# Replacements in a nanobody against caspase recruitment domain family member 18

The target was caspase recruitment domain family member 18 from Boreoeutheria, possibly a single domain of it.

Target sequence: MADKTLRKKRNLFIHSVGEGTINALLDDLLEDGVISQEEMYKVRYENSTVMDKARVLIDFVIGKGPRASQKFIKHLCEEDPELAWKLCLHL

Starting nanobody, numbered sequentially along the chain: QVQLQESGGGLVQPGGSLRLSCAASGSTIRGKLVGWYRQAPGKQREPVAISVNAGTTLYAEPVKGRFTISRDNAQNKVYLQMNSLKPEDTAVYYCWLGDLDRWVQSWGQGTQVTVSS

Modelled complex:
């Protein structure tokens, strides 16, 4: 299941992702309705480090279940294909 | 049901070239990940090259600069141009399709590539 896949890759994502990718993912997931405006605000403005932003974001997505996690992975593959490759998230 | 059929494998000397082809049927490749994996004897299947979309391709480090993946969305085909082949490239090569919207993948039957003197 996609949420279990993300949980296995959680730490590598947190330590590898850049802020630009996080901002792109937030925009995509907000548009898809995966995250709310409040959740987007928390990730973007209530976390001071890139790693903390990444941690809060991926944990929101994992906690929302397999479908949300599938959408996250799809957007990551589109926004940061090199990172998706590093994480082995191409299925 | 998606079906993937590879062709173009064979025996080649070191330094030689091969072009693998993959014909997809049962679904369009447009908008999907397509690529090539390989499996050498005694090793796990590993990704070789992935076309994310028309403009974005990814390669495993050992093949960068030697292999080129391309896709033809109109003809529903995927290609792998393999140049400067080495004995360590010897493997069964599999065409692969990843549909991230449906969280499913499809595999071809594989084509043998053997690089040997």
């Amino acid at each position: 299941m996609a949420d279990k896949t993300l949980r296995k890759k959680r730490n590598l994502f947190i330590h590898s992702v850049g802020e630009g990718t996080i901002n792109a993912l937030l925009d995509d997931l907000l548009e898809d309705g995966v995250i709310s405006q409040e959740e987007m605000y928390k990730v973007r403005y209530e976390n001071s480090t890139v790693m903390d932003k990444a941690r809060v974001l991926i944990d929101f997505v994992i906690g929302k279940g397999p479908r949300a996690s599938q959408k996250f992975i799809k957007h990551l593959c589109e926004e940061d294909p090199e990172l998706a490759w590093k994480l082995c998230l191409h299925l | 049901q998606v079906q993937l059929q590879e062709s173009g494998g064979g025996l080649v000397q070191p330094g030689g070239s091969l072009r693998l082809s993959c014909a997809a049927s049962g679904s369009t490749i447009r908008g999907k990940l397509v690529g090539w994996y390989r499996q050498a004897p005694g090793k796990q299947r590993e990704p070789v090259a992935i076309s994310v979309n028309a403009g974005t391709t990814l390669y495993a480090e050992p093949v960068k600069g030697r292999f080129t993946i391309s896709r033809d969305n109109a003809q529903n085909k995927v290609y792998l141009q393999m140049n400067s082949l080495k004995p360590e490239d010897t493997a069964v090569y599999y065409c692969w399709l990843g549909d991230l919207d449906r969280w499913v993948q499809s595999w071809g039957q594989g084509t043998q590539v053997t690089v040997s003197s």

All structures and effects were obtained by computation, and none was measured experimentally.

## 1. Asn53Ser, Gly98Phe and Val104Gln

Asn53Ser in CDR2, with Gly98Phe and Val104Gln in CDR3, left predicted binding about the same. Position 53 made no stable contact in either form. Phe98 packed against target Leu91, which glycine had only grazed, but binder positions 100, 104 and 105 lost touch with that residue, perhaps cancelling the gain. The starting design was kept.

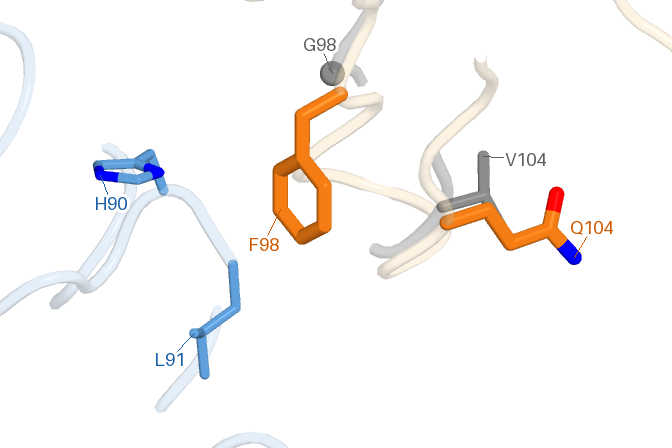
Gly98Phe and Val104Gln near target His90 and Leu91, with old side chains gray, new ones orange and target residues blue. Each close-up shows one of several predicted models, with close polar atoms joined by dashes; only those that persist from model to model count as bonds in the text.

## 2. Leu33Phe, Ile50Ser and Leu58Gln

The mutant carrying Leu33Phe in CDR1 and Ile50Ser and Leu58Gln in CDR2 was predicted to bind far worse. The original aliphatic side chains had together covered target Pro81, Glu82, Trp85 and His90. The mutant could not be placed reliably, possibly because two of them had become polar.

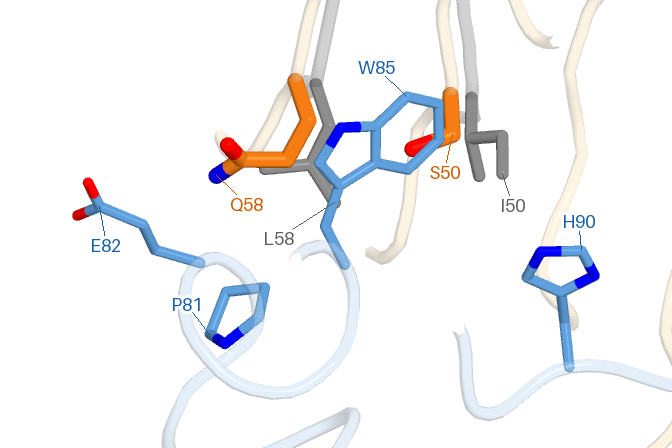
Leu58Gln and Ile50Ser near target Pro81, Glu82, Trp85 and His90.

## 3. Val52Gly

Val52Gly in CDR2 had a large negative predicted effect. Valine had only brushed target Cys77, Pro81 and His90, yet no dependable complex emerged without it. Such light contacts did not explain the loss; glycine may have loosened the loop.

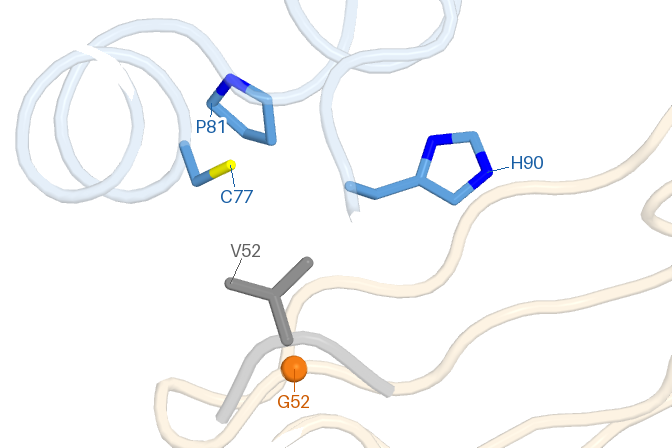
Val52Gly near target Cys77, Pro81 and His90.

## 4. Ile50Phe

The CDR2 mutant Ile50Phe was predicted to bind worse. Isoleucine had contacted target Trp85 and His90, whereas phenylalanine kept only Trp85. Binder Leu33 and Trp96 also lost His90, suggesting that the larger ring crowded this patch.

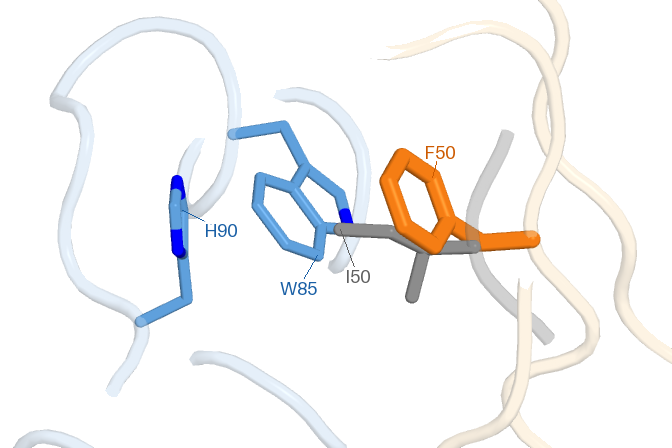
Ile50Phe beside target Trp85 and His90.

## 5. Thr56Glu, Leu58Ser and Asp101Tyr

Combining Thr56Glu and Leu58Ser in CDR2 with Asp101Tyr in CDR3 made predicted binding much worse. The replacements altered both binder residues resting on target Pro81 and removed the carboxylate that had formed a salt bridge with target Lys74. No reliable binding mode remained, and the individual effects could not be separated.

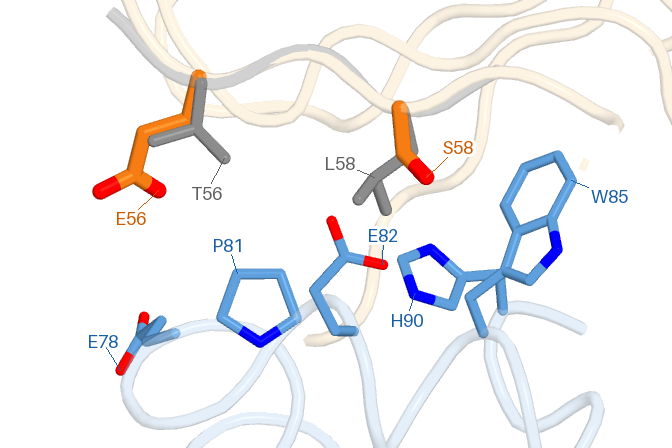
Leu58Ser and Thr56Glu, overlaid on the earlier pose, near target Glu78, Pro81, Glu82 and Trp85.

## 6. Thr56Val, Leu58Asn and Gln105Tyr

The predicted effect of Thr56Val, Leu58Asn and the CDR3 replacement Gln105Tyr was strongly negative. The original residues had contacted target Pro81, Glu82, Trp85 and Leu91, but the mutant's placement was uncertain. As in mutants 2 and 5, a polar residue at binder position 58 was a plausible but unisolated cause.

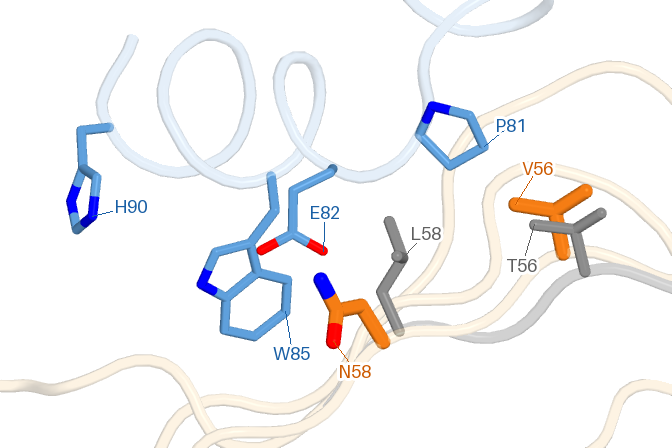
Leu58Asn and Thr56Val near target Pro81, Glu82 and Trp85.

## 7. Ile50Gly, Leu58Ile and Gly98Phe

With Ile50Gly, Leu58Ile and Gly98Phe, the nanobody was predicted to bind better and became the best design so far. Gly50 gave up target His90 and only grazed Trp85, while Ile58 kept target Glu82 and Trp85 but left Pro81. Phe98 supplied a hydrophobic ring against target Cys88 and Leu91.

The binder shifted: its Leu33 moved from target His90 to Cys88, its framework Pro47 moved from target Trp85 to Leu89, and its Val52 settled against target Cys77. Removing bulk at position 50 may have allowed this arrangement.

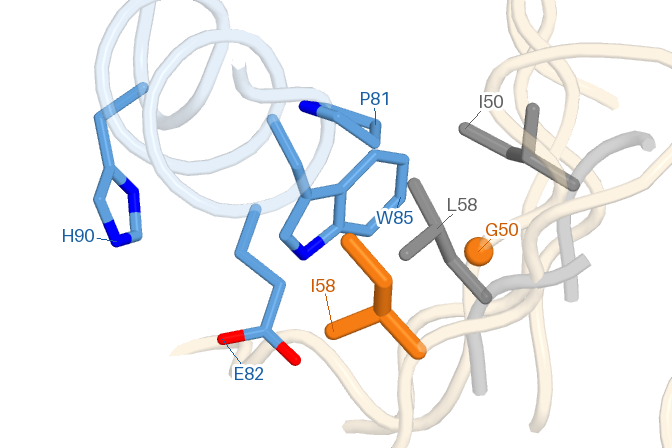
Leu58Ile and Ile50Gly near target Pro81, Glu82, Trp85 and His90.

## 8. Trp96Met

Added to mutant 7, Trp96Met in CDR3 sharply worsened predicted binding. Tryptophan had lain against target Trp85, whereas methionine made no lasting contact, and binder Leu33 and Pro47 lost their new partners. A flexible chain apparently could not substitute for the broad aromatic ring.

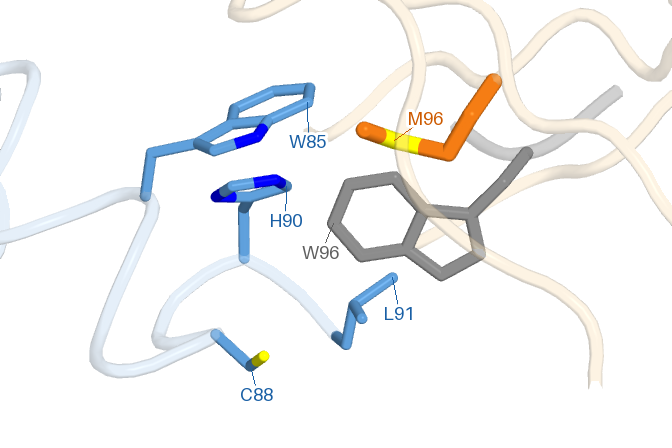
Trp96Met near target Trp85, Cys88, His90 and Leu91.

## 9. Gln105Phe

The CDR3 mutant Gln105Phe was predicted to bind far worse than the best design so far. Phenylalanine packed against target Leu91, which glutamine had touched lightly. Although other contacts also formed, binder Leu33, Pro47 and Val52 lost target Cys88, Leu89 and Trp85, respectively. The local gain seemingly cost the wider fit.

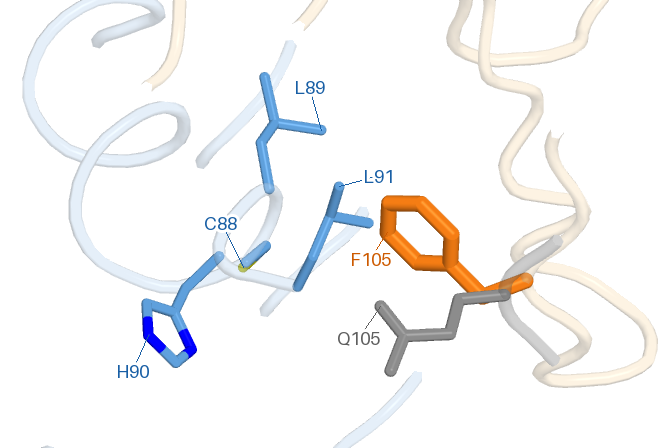
Gln105Phe near target Cys88, Leu89, His90 and Leu91.

## 10. Thr56Ser, Ile58Asn and Leu100Phe

Together, Thr56Ser, Ile58Asn and the CDR3 replacement Leu100Phe had a large negative predicted effect. Ser56 gained a hydrogen bond to the target Glu78 backbone, and Asn58 retained isoleucine's partners. Phe100 spread across target Ile73, Lys74 and Cys77 but lacked leucine's backbone hydrogen bond to Gln70. The binder shifted, and its Leu33 and Pro47 left target Cys88 and Leu89, losses that may have outweighed the gains.

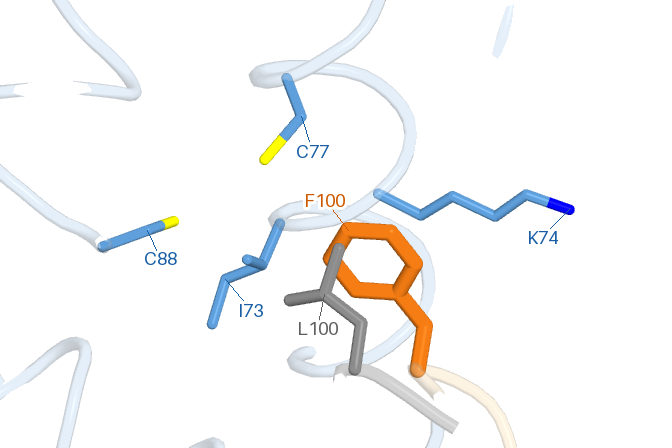
Leu100Phe near target Ile73, Lys74 and Cys77.

## 11. Leu100Val

Leu100Val in CDR3 had a positive predicted effect and was carried forward with the replacements of mutant 7. Valine lost leucine's backbone hydrogen bond to target Gln70 but kept Lys74 and added Ile73. Binder Asp101 also gained packing against target Lys74. The shorter, branched side chain probably seated the loop better on this helix.

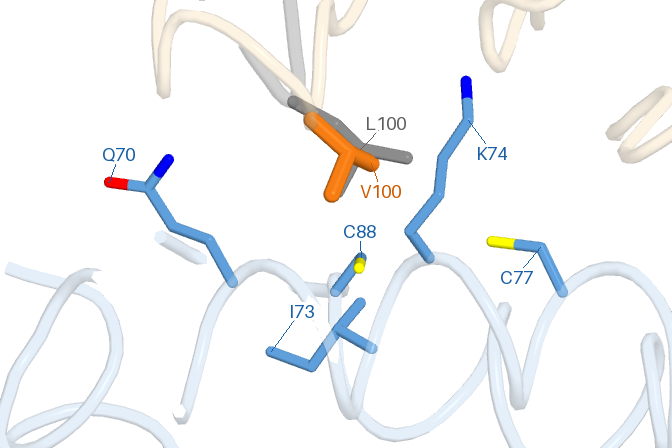
Leu100Val near target Gln70, Ile73, Lys74 and Cys77.

## 12. Leu33Ile, Gly35Asn and Ile58Leu

Leu33Ile and Gly35Asn in CDR1, with Ile58Leu, gave far worse predicted binding than mutant 11. Position 33 exchanged target Cys88 for Cys77, position 35 still only skimmed target Trp85, and Leu58 added target Pro81. The binder moved, separating its Val52 and Trp96 from target Trp85, which may explain the decline.

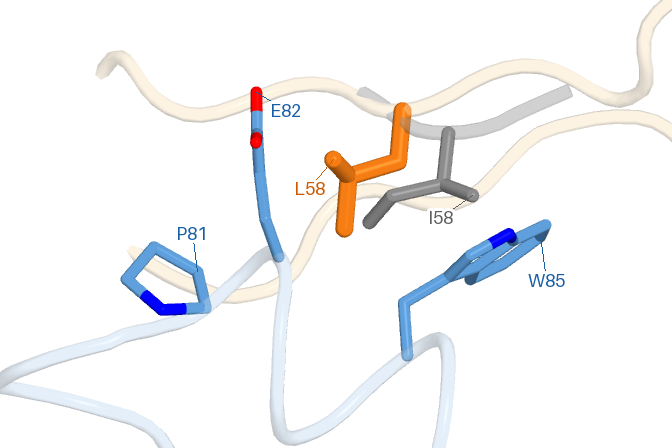
Ile58Leu near target Pro81, Glu82 and Trp85.

## 13. Ile58Leu

On its own, Ile58Leu in CDR2 had a negative predicted effect. Both isomers contacted target Glu82 and Trp85, so the local contacts offered no explanation. Binder Trp103 lost target Gln70, suggesting that branching at position 58 influenced the fit farther away.

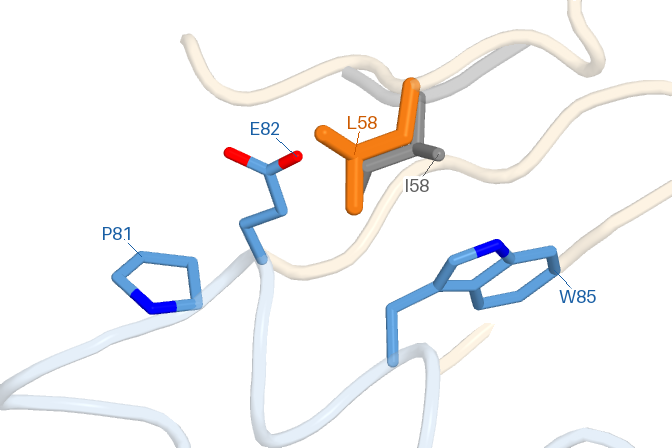
Ile58Leu beside target Pro81, Glu82 and Trp85.

## 14. Gln105Ile

The Gln105Ile mutant was predicted to bind worse than the best design so far. Both side chains rested on target Leu91; binder Leu33 gained target Cys77, but binder Trp103 lost target Gln70. As with phenylalanine, greater hydrophobicity here did not appear to compensate for disturbance elsewhere.

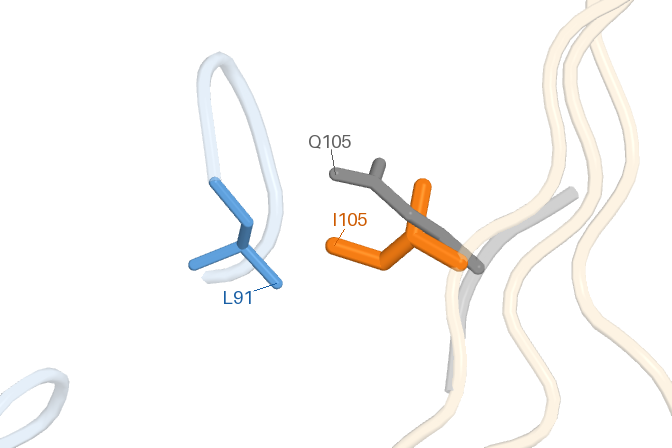
Gln105Ile beside target Leu91.

## 15. Gly50Ile

The CDR2 reversion Gly50Ile made predicted binding far worse. Isoleucine regained packing against target Trp85 and His90, but the binder shifted, and its Leu33, Pro47 and Val52 lost target Cys88, Leu89 and Pro81, respectively. This single replacement supported the inference that glycine helped by leaving room.

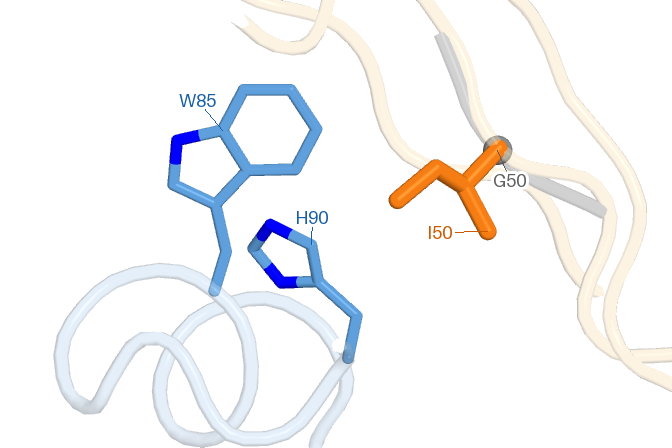
Gly50Ile near target Trp85 and His90, with the old binder overlaid on the new pose.

## 16. Val34Tyr, Thr56Ser and Trp103Thr

Val34Tyr, Thr56Ser and Trp103Thr, one in each CDR, had a strongly negative predicted effect. Val34 had grazed target Trp85, Thr56 had contacted target Pro81, and Trp103 had spanned target Met1, Ala2, Thr5, Gln70 and Ile73. No trustworthy complex was obtained. Loss of the large indole was the likeliest cause, although it was not tested alone.

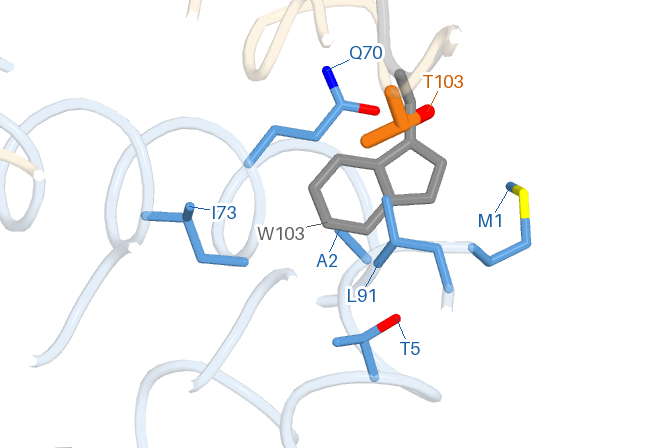
Trp103Thr, overlaid on the earlier pose, near target Met1, Ala2, Thr5, Gln70 and Ile73.

## Final design and predicted preferences

Mutant 11, carrying Ile50Gly, Leu58Ile, Gly98Phe and Leu100Val, was best overall. It was predicted to bind far better than the starting nanobody, with a confidently modelled interface.

Final sequence: QVQLQESGGGLVQPGGSLRLSCAASGSTIRGKLVGWYRQAPGKQREPVAGSVNAGTTIYAEPVKGRFTISRDNAQNKVYLQMNSLKPEDTAVYYCWLFDVDRWVQSWGQGTQVTVSS

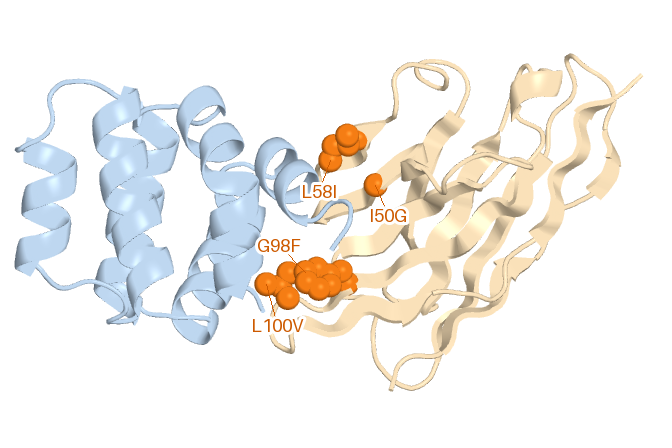
The final complex, with the target pale blue, the binder pale orange and the replaced side chains as orange spheres.

The predictions favored hydrophobic coverage of target Trp85 by binder Val52, Ile58 and Trp96, with glycine leaving space at position 50. Binder Leu33, Pro47 and Phe98 extended this surface over target Cys88, Leu89 and Leu91, although the contribution of Phe98 was never isolated. Around target Gln70, Ile73 and Lys74, the favored binder presented a compact Val100, a salt-bridging Asp101 and a broad Trp103 that also reached the target's N terminus.

The predictions disfavored bulk at binder position 50, glycine at 52, methionine at 96 and hydrophobic replacements of Gln105. At 58, isoleucine was preferred to leucine, and polar residues, tried only in combinations, always accompanied large predicted losses. Extra local contact was generally unfavorable when it displaced the surrounding interface.